A lysine at the start of a helix stands out on this site of TnP I resolvase from Schnuerera ultunensis, offering both a positive charge and a long hydrocarbon stem. A short loop and another helix lie just before it. The binder is a 115-residue nanobody, numbered sequentially along its chain rather than by an antibody convention. All structures and effects on binding described here are computed predictions, not laboratory measurements.

Target: MMEEFKEYLALQGKSKNTIDSYYLHVNGYNQWYLEAFGRDCSVLYRENILDYIGYLRNIKKDTGRTINCKISALIKYNELLIENEIQQDQVVSKKDNIKVQQTFANPSDVTKCYEAHYSIPQKSN

Starting design: EVQLVESGGGLVQAGESLRLSCAASGSLAPDHSMGWYRQPPGKQREGVAAILDDGETYYAESVKGRFAISKANAKNTVYLQMNSLRPEDTAVYYCKVSQGDDEYWGQGTQVTVSS

Structure prediction before any mutation:
Amino acid sequence: MMEEFKEYLALQGKSKNTIDSYYLHVNGYNQWYLEAFGRDCSVLYRENILDYIGYLRNIKKDTGRTINCKISALIKYNELLIENEIQQDQVVSKKDNIKVQQTFANPSDVTKCYEAHYSIPQKSN
Amino acid sequence: EVQLVESGGGLVQAGESLRLSCAASGSLAPDHSMGWYRQPPGKQREGVAAILDDGETYYAESVKGRFAISKANAKNTVYLQMNSLRPEDTAVYYCKVSQGDDEYWGQGTQVTVSS
């Protein structure tokens, strides 16, 4: 599926950097799944997505921005699985994104998944 | 702004070849990607082939081994060599350029393959 994933992203017009980033992010999920369950991942289950987000947040301690990049990659991978009739449901979506604390300097900037955004310290919600 | 002009479409018999061209003009970013898409009669538009900024190429399964995408960087022109054409390849073929969040589409060129 991972080579088909690159083809899917390329035929959607994604840049090389985006394709490489998304490929690494989905590989990271597949590796986490293999370590957690002792078998390769073939289908995305909603409960496993939630467990992964919890793992990223509480064990790896990824920032919300980093988690949202990984969610974006998993959304596209879920689309591929549906296109190939491997699963019926979209189980990960933009609604899973972590709310990122807005900064005063550049509150409207959108951070790309392959690019870090500057953040200044501010009070959490 | 990017402008795209496709050419090379036409009517051919099954088993024949066509070569499509797409000339891009305007403000092309160095990391743009280019691709070919097609819309068969009564169907949704589908991806056919893509060429990335590093020269890597990707193809839809239905065209692998028959179609070849290439690019002349000095001309900002992408080509689609279509060999062993079949009636199911009949479609309007579109060129696309993607750069950043922007997508640019050509007007389309008709390819008709009769059996």

At the outset, the binder's CDR2 residues Leu52, Asp54 and Glu56 gather around that lysine, the target's Lys16. The binder's Ala50, Tyr58, Tyr37 and Lys64 meet the preceding helix, while its Ser33 and Lys96 hydrogen-bond to the target backbone at Gly13 and Gln12. Each trial edits the reference, meaning the best design so far.

The first trial puts glycine in place of Ser33, methionine in place of Leu52 and proline in place of Ser98. Ser33 bonds to the target's Gly13, which Ser98 grazes, and Leu52 rests against the target's Lys16 and Ile19. Introduce these edits and what you get is a steep decline in predicted binding. The variant has no reliable placement on the target. Glycine loosens a backbone and proline constrains it, so altered loop shapes are one possible cause.

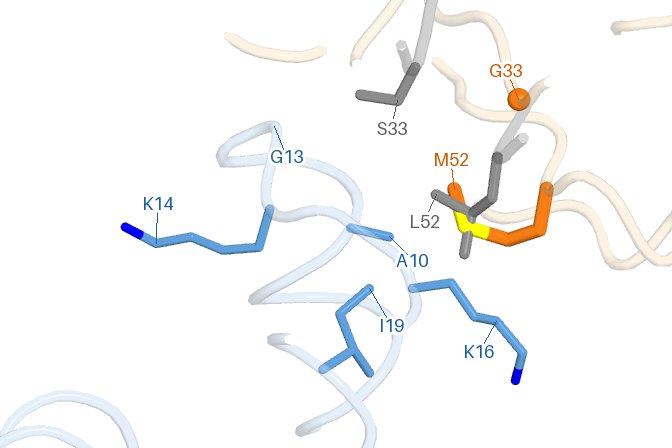
Methionine in place of Leu52 and glycine in place of Ser33 near Gly13, Lys16 and Ile19, with old side chains gray, new ones orange and target residues blue. The close-ups each come from a single predicted structure, whose polar contacts are dashed; only those that persist from model to model count as bonds in the text.

Trial 2 puts tyrosine in place of Glu56, which forms a salt bridge with the target's Lys16. This leaves the nanobody a weaker binder in the prediction. Its position becomes uncertain, plausibly because a bulky neutral ring cannot replace the charge pairing.

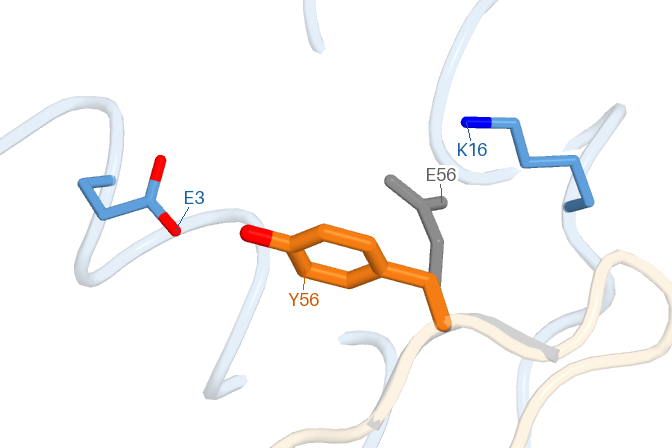
Tyrosine in place of Glu56, laid onto the earlier pose, with the target's Glu3 and Lys16.

Trial 3 uses tyrosine in place of Leu52, leucine in place of Asp53 and asparagine in place of Asp54. All three original residues meet the target's Lys16: Leu52 by packing, Asp53 faintly and Asp54 through packing and a salt bridge. The variant's predicted engagement with the target fades. No dependable contacts emerge. Lost negative charge could be responsible, as could the larger ring at 52.

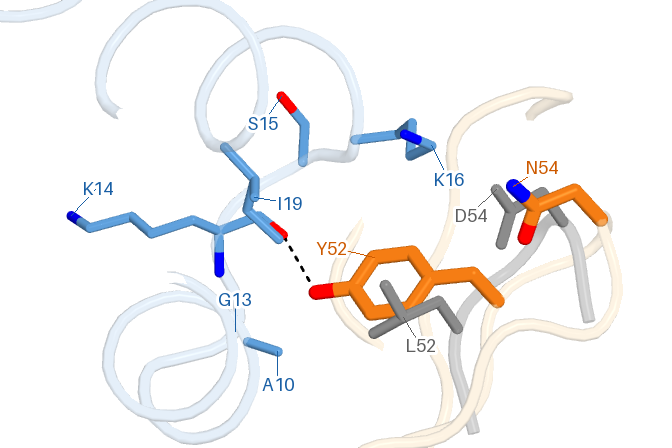
Tyrosine in place of Leu52 and asparagine in place of Asp54, near the target's Lys16 and Ile19.

Trial 4 combines tyrosine in place of Leu52 with tryptophan in place of Tyr58 and aspartate in place of Glu103. Leu52 covers the target's Lys16 and Ile19, Tyr58 lies across its Lys6, Glu7 and Ala10, and Glu103 brushes its Gln12. Engineered into the reference, the edits greatly loosen modelled binding. The complex is poorly defined, and enlarging two packed side chains together may crowd it.

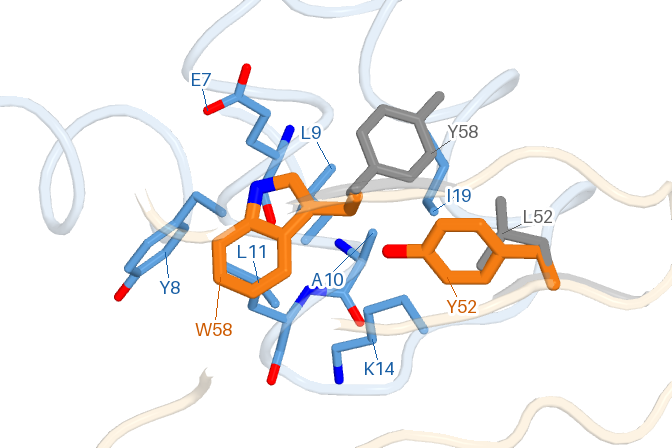
Tyrosine in place of Leu52 and tryptophan in place of Tyr58, laid onto the earlier pose near the target's Glu7, Ala10 and Ile19.

Trial 5 has glutamine in place of Ser33, isoleucine in place of Leu52 and alanine in place of Tyr58. These positions meet the target at Gly13, at Lys16 and Ile19, and along the Lys6 to Ala10 helix, respectively. Set against the reference, the variant's predicted binding is far inferior. It finds no convincing fit. Alanine removes the ring that covered the helix, a plausible cost, though the other edits may contribute.

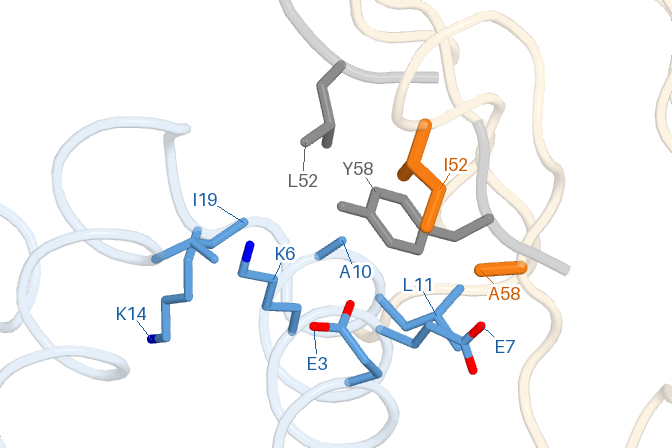
Alanine in place of Tyr58 and isoleucine in place of Leu52, with the target's Lys6, Glu7, Ala10 and Ile19.

Trial 6 places methionine in place of Leu52, serine in place of Tyr58 and aspartate in place of Ser98, changing the same two packing residues and a light contact with the target's Gly13. The result is a large drop in computed binding. Again the pose is unresolved. Serine keeps a hydroxyl but lacks tyrosine's reach and flat surface, which may be part of the loss.

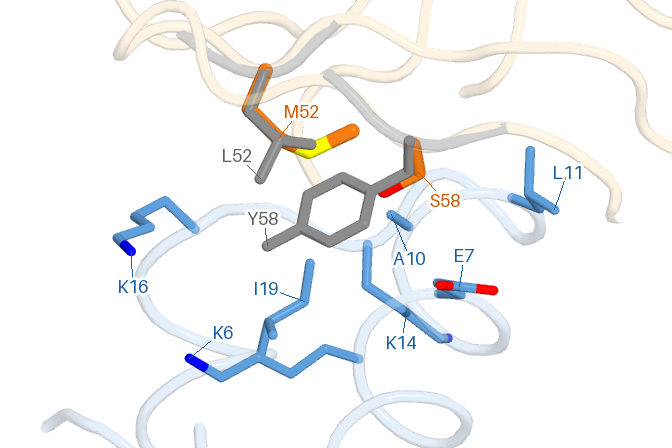
Serine in place of Tyr58 and methionine in place of Leu52, laid onto the earlier pose near the target's Glu7, Ala10 and Lys16.

Trial 7 tries aspartate in place of Ser33, threonine in place of Glu56 and threonine in place of Ser98. Both serines face the target's Gly13, and Glu56 pairs with its Lys16. The edits leave a binder expected to be weaker. Its contacts cannot be trusted, but a salt bridge is given up, and aspartate's charge may sit badly near backbone carbonyl oxygens.

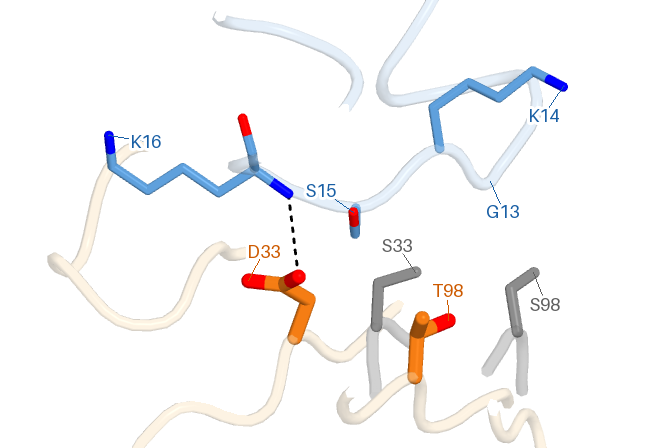
Aspartate in place of Ser33 and threonine in place of Ser98, beside the target's Gly13 to Lys16.

Trial 8 is alanine in place of Ser33, whose hydroxyl bonds to the target's Gly13 backbone. The variant's predicted engagement intensifies, and it becomes the reference. Ala33 only skims the target's Gly13, Lys14 and Ser15, but the binder's Asp31 now hydrogen-bonds to the target's Ser15 and Asn17 and nestles against the latter. Giving up the serine's bond may let CDR1 settle where Asp31 can reach these partners.

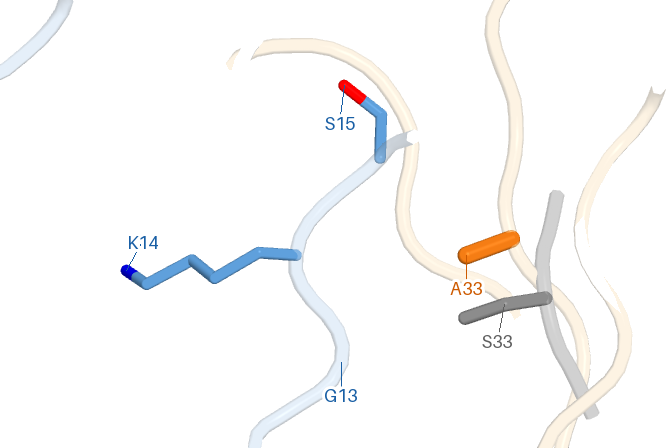
Alanine in place of Ser33, with the target's Gly13, Lys14 and Ser15.

Trial 9 brings tyrosine in place of Ala33, arginine in place of Asp53 and aspartate in place of Tyr58. Ala33 lies lightly against the target's loop, Asp53 grazes its Lys16 and Tyr58 covers its helix. Built into the reference, the edits sharply loosen predicted binding. With no settled pose, several explanations remain: crowding at the loop, positive charge near Lys16, or an acid replacing the ring beside the target's Glu7.

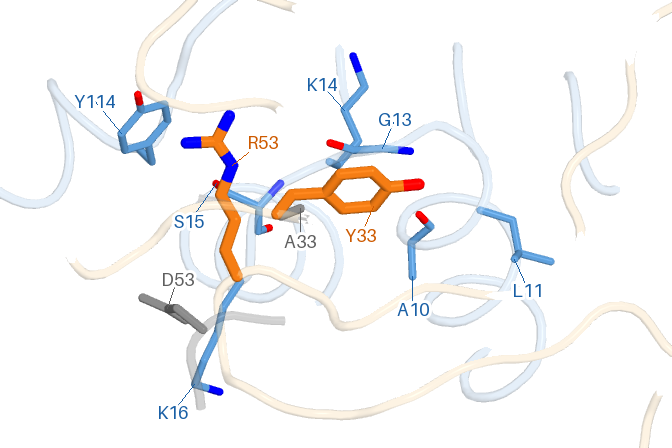
Tyrosine in place of Ala33 and arginine in place of Asp53, laid onto the earlier pose near the target's Gly13, Lys14 and Lys16.

Trial 10 uses tryptophan in place of Glu56, phenylalanine in place of Tyr58 and phenylalanine in place of Gly100. In this reference Glu56 only brushes the target's Lys16, Tyr58 still spans Lys6, Glu7 and Ala10, and Gly100's backbone bonds to the target's Lys112. Compared with the reference, modelled binding proves much poorer. The placement is unreliable, and with two bulky additions elsewhere, the loss cannot be pinned on Tyr58's missing hydroxyl.

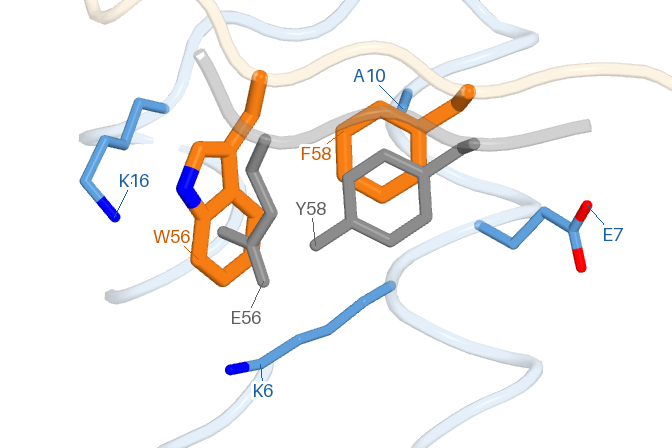
Phenylalanine in place of Tyr58 and tryptophan in place of Glu56, with the target's Lys6, Glu7, Ala10 and Lys16.

Trial 11 puts phenylalanine in place of Ala29, aspartate in place of Pro30 and threonine in place of Ser98. The first two positions have no lasting target contact, while Ser98 by now bonds to the target's Gly13 backbone. Introduce these edits and predicted binding improves, so all three carry forward. Thr98 keeps the bond and also presses against Gly13, perhaps through its extra methyl group. Phe29 and Asp30 still make no consistent contact, though they could influence CDR1's shape.

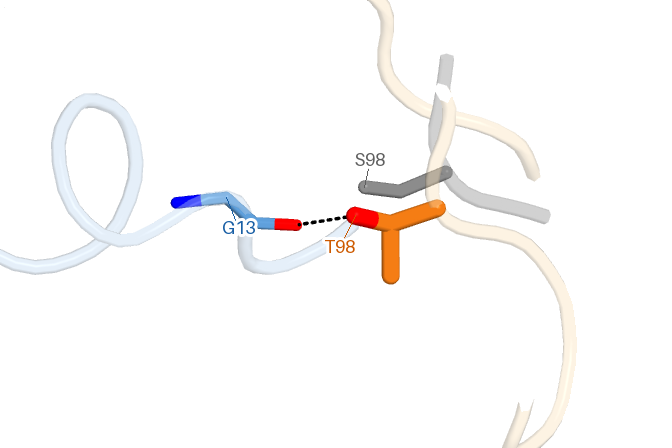
Threonine in place of Ser98, beside the target's Gly13.

Trial 12 has leucine in place of Asp31, aspartate in place of Tyr59 and methionine in place of Gly100. Asp31 bonds to the target's Ser15 and Asn17, Tyr59 grazes its Glu7 and Leu11, and Gly100 now has no stable partner. This leaves a far weaker binder by prediction. No clear arrangement emerges. Leucine's side chain cannot accept hydrogen bonds, making it a likely contributor.

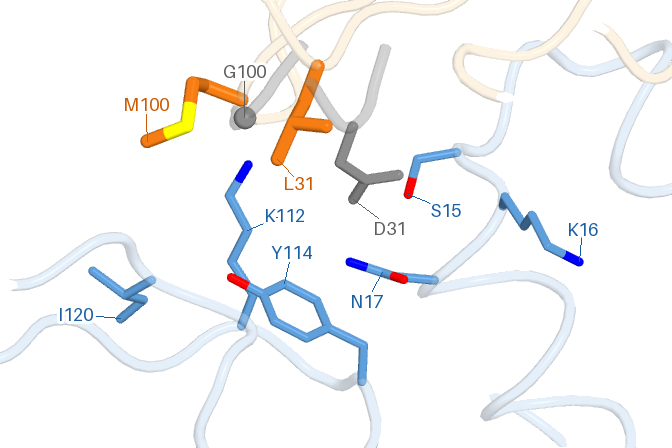
Leucine in place of Asp31 and methionine in place of Gly100, near the target's Ser15, Asn17 and Lys112.

Trial 13 sets arginine in place of Tyr58, serine in place of Thr98 and glutamine in place of Gly100. Tyr58 lies along the target's helix, Thr98 holds its Gly13 and Gly100 remains free. The variant's computed engagement falls away steeply, and its pose is uncertain. Earlier references tolerate serine at 98, so suspicion falls more on losing the ring or the flexible glycine.

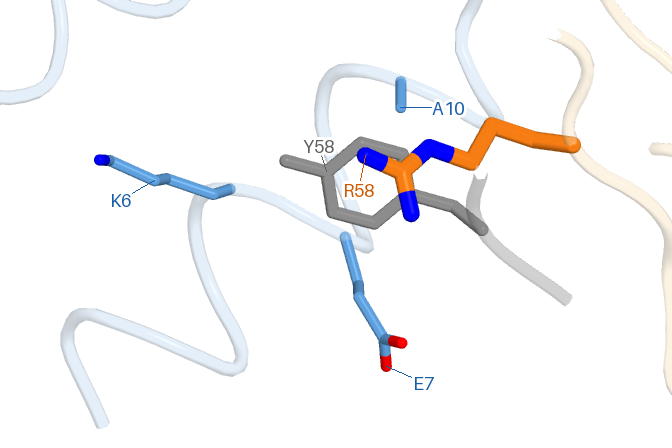
Arginine in place of Tyr58, with the target's Lys6, Glu7 and Ala10.

Trial 14 is threonine in place of Asp31, the hydrogen-bond partner of the target's Ser15 and of Asn17's side chain and backbone. Engineered into the reference, this edit alone loosens predicted binding severely. Thr31 makes only slight contact with Asn17, and the bonds are gone. Polarity seems insufficient here: a carboxylate can accept several bonds and suits the exposed backbone NH groups at a helix's start, which a shorter neutral side chain may serve poorly.

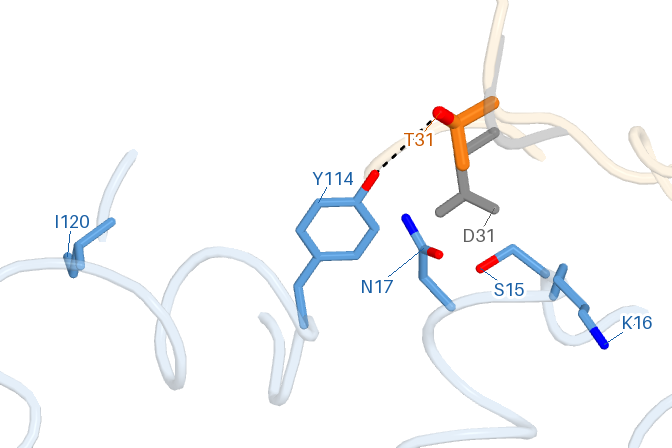
Threonine in place of Asp31, near the target's Ser15, Lys16 and Asn17.

Trial 15 is tryptophan in place of Leu52, which sits against the target's Lys16 and Ile19. Set against the reference, the variant is predicted to bind far less well. It has no credible docking position. The indole is probably too large for this space, although the unsuccessful combinations containing methionine or isoleucine suggest that shape could matter too.

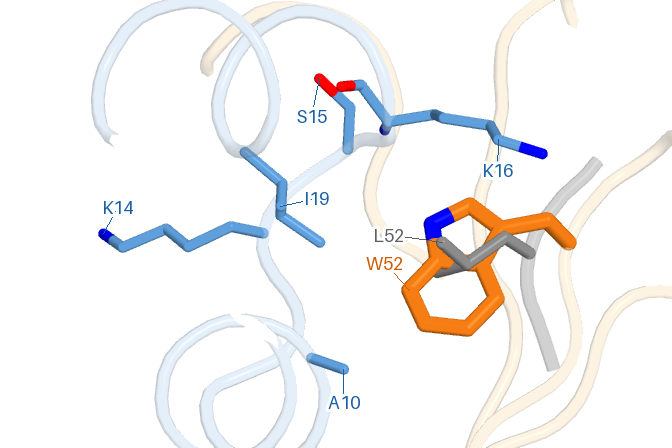
Tryptophan in place of Leu52, near the target's Ala10, Lys16 and Ile19.

Trial 16 puts serine in place of Phe29, asparagine in place of Ala33 and serine in place of Asp53. Phe29 has no regular target contact, Ala33 skims the target's Gly13 to Ser15, and Asp53 brushes its Lys16. Introduce these and what you get is an improvement in predicted binding, and all are kept. Asn33 bonds to the target backbone at Ala10 and Lys14 and fits against Gly13 and Lys14. The binder's Asp31 gains a bond to the Lys16 backbone, while its Lys96 loses the one to Gln12. Ser29 and Ser53 contact the target no more than their predecessors. An amide that both donates and accepts hydrogen bonds plausibly explains the gain, though no variant isolates it.

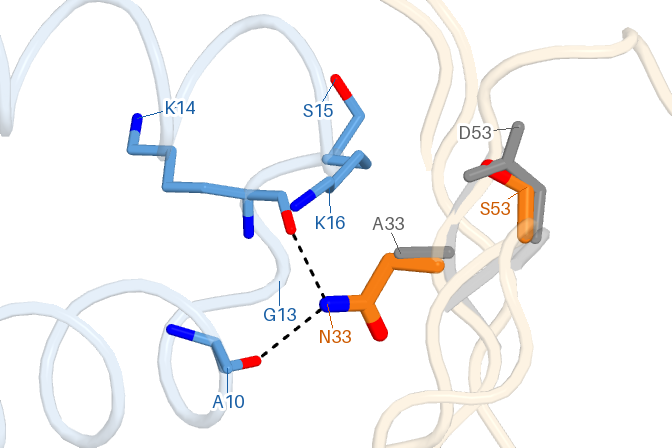
Asparagine in place of Ala33 and serine in place of Asp53, with the target's Ala10 and Gly13 to Lys16.

This design is the best overall, with a confidently modelled interface and predicted binding far above the start. It differs from the starting nanobody by Ser29, Asp30, Asn33, Ser53 and Thr98.

Final design: EVQLVESGGGLVQAGESLRLSCAASGSLSDDHNMGWYRQPPGKQREGVAAILSDGETYYAESVKGRFAISKANAKNTVYLQMNSLRPEDTAVYYCKVTQGDDEYWGQGTQVTVSS

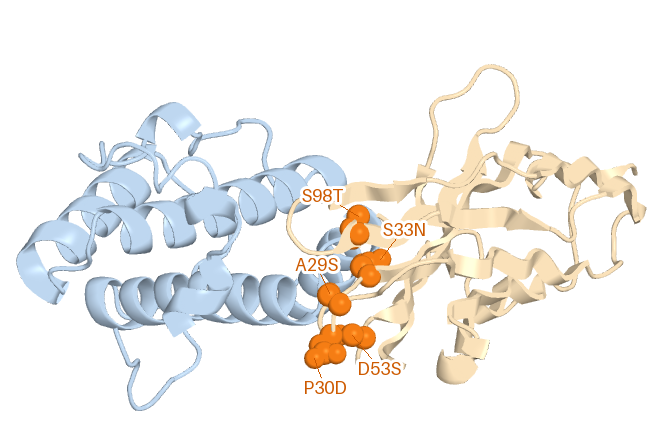
The whole final complex, target pale blue and binder pale orange, with side chains that differ from the start as orange spheres.

The predictions favor a binder that matches the target's loop and adjoining helix start with compact polar side chains. Aspartate at binder position 31 has direct support, bonding to the target's Ser15, Lys16 and Asn17. Asparagine at 33 reaches the target backbone, where alanine also outperforms serine, and threonine at 98 fits against Gly13. Around the target's Lys16, the predictions favor leucine at 52 and acids at 54 and 56.

Along the preceding helix, they favor keeping the binder's Tyr58, although its replacements are only tested alongside other edits. The binder's Tyr37 on Leu11, Ala50 on Ala10 and Lys64 paired with Glu7 persist without being varied, and its Glu61 ends up near the like-charged Glu7, an untested possible liability. The clearest things to avoid, by prediction, are trading away the carboxylate at 31 and putting large aromatic rings at 52 or 56.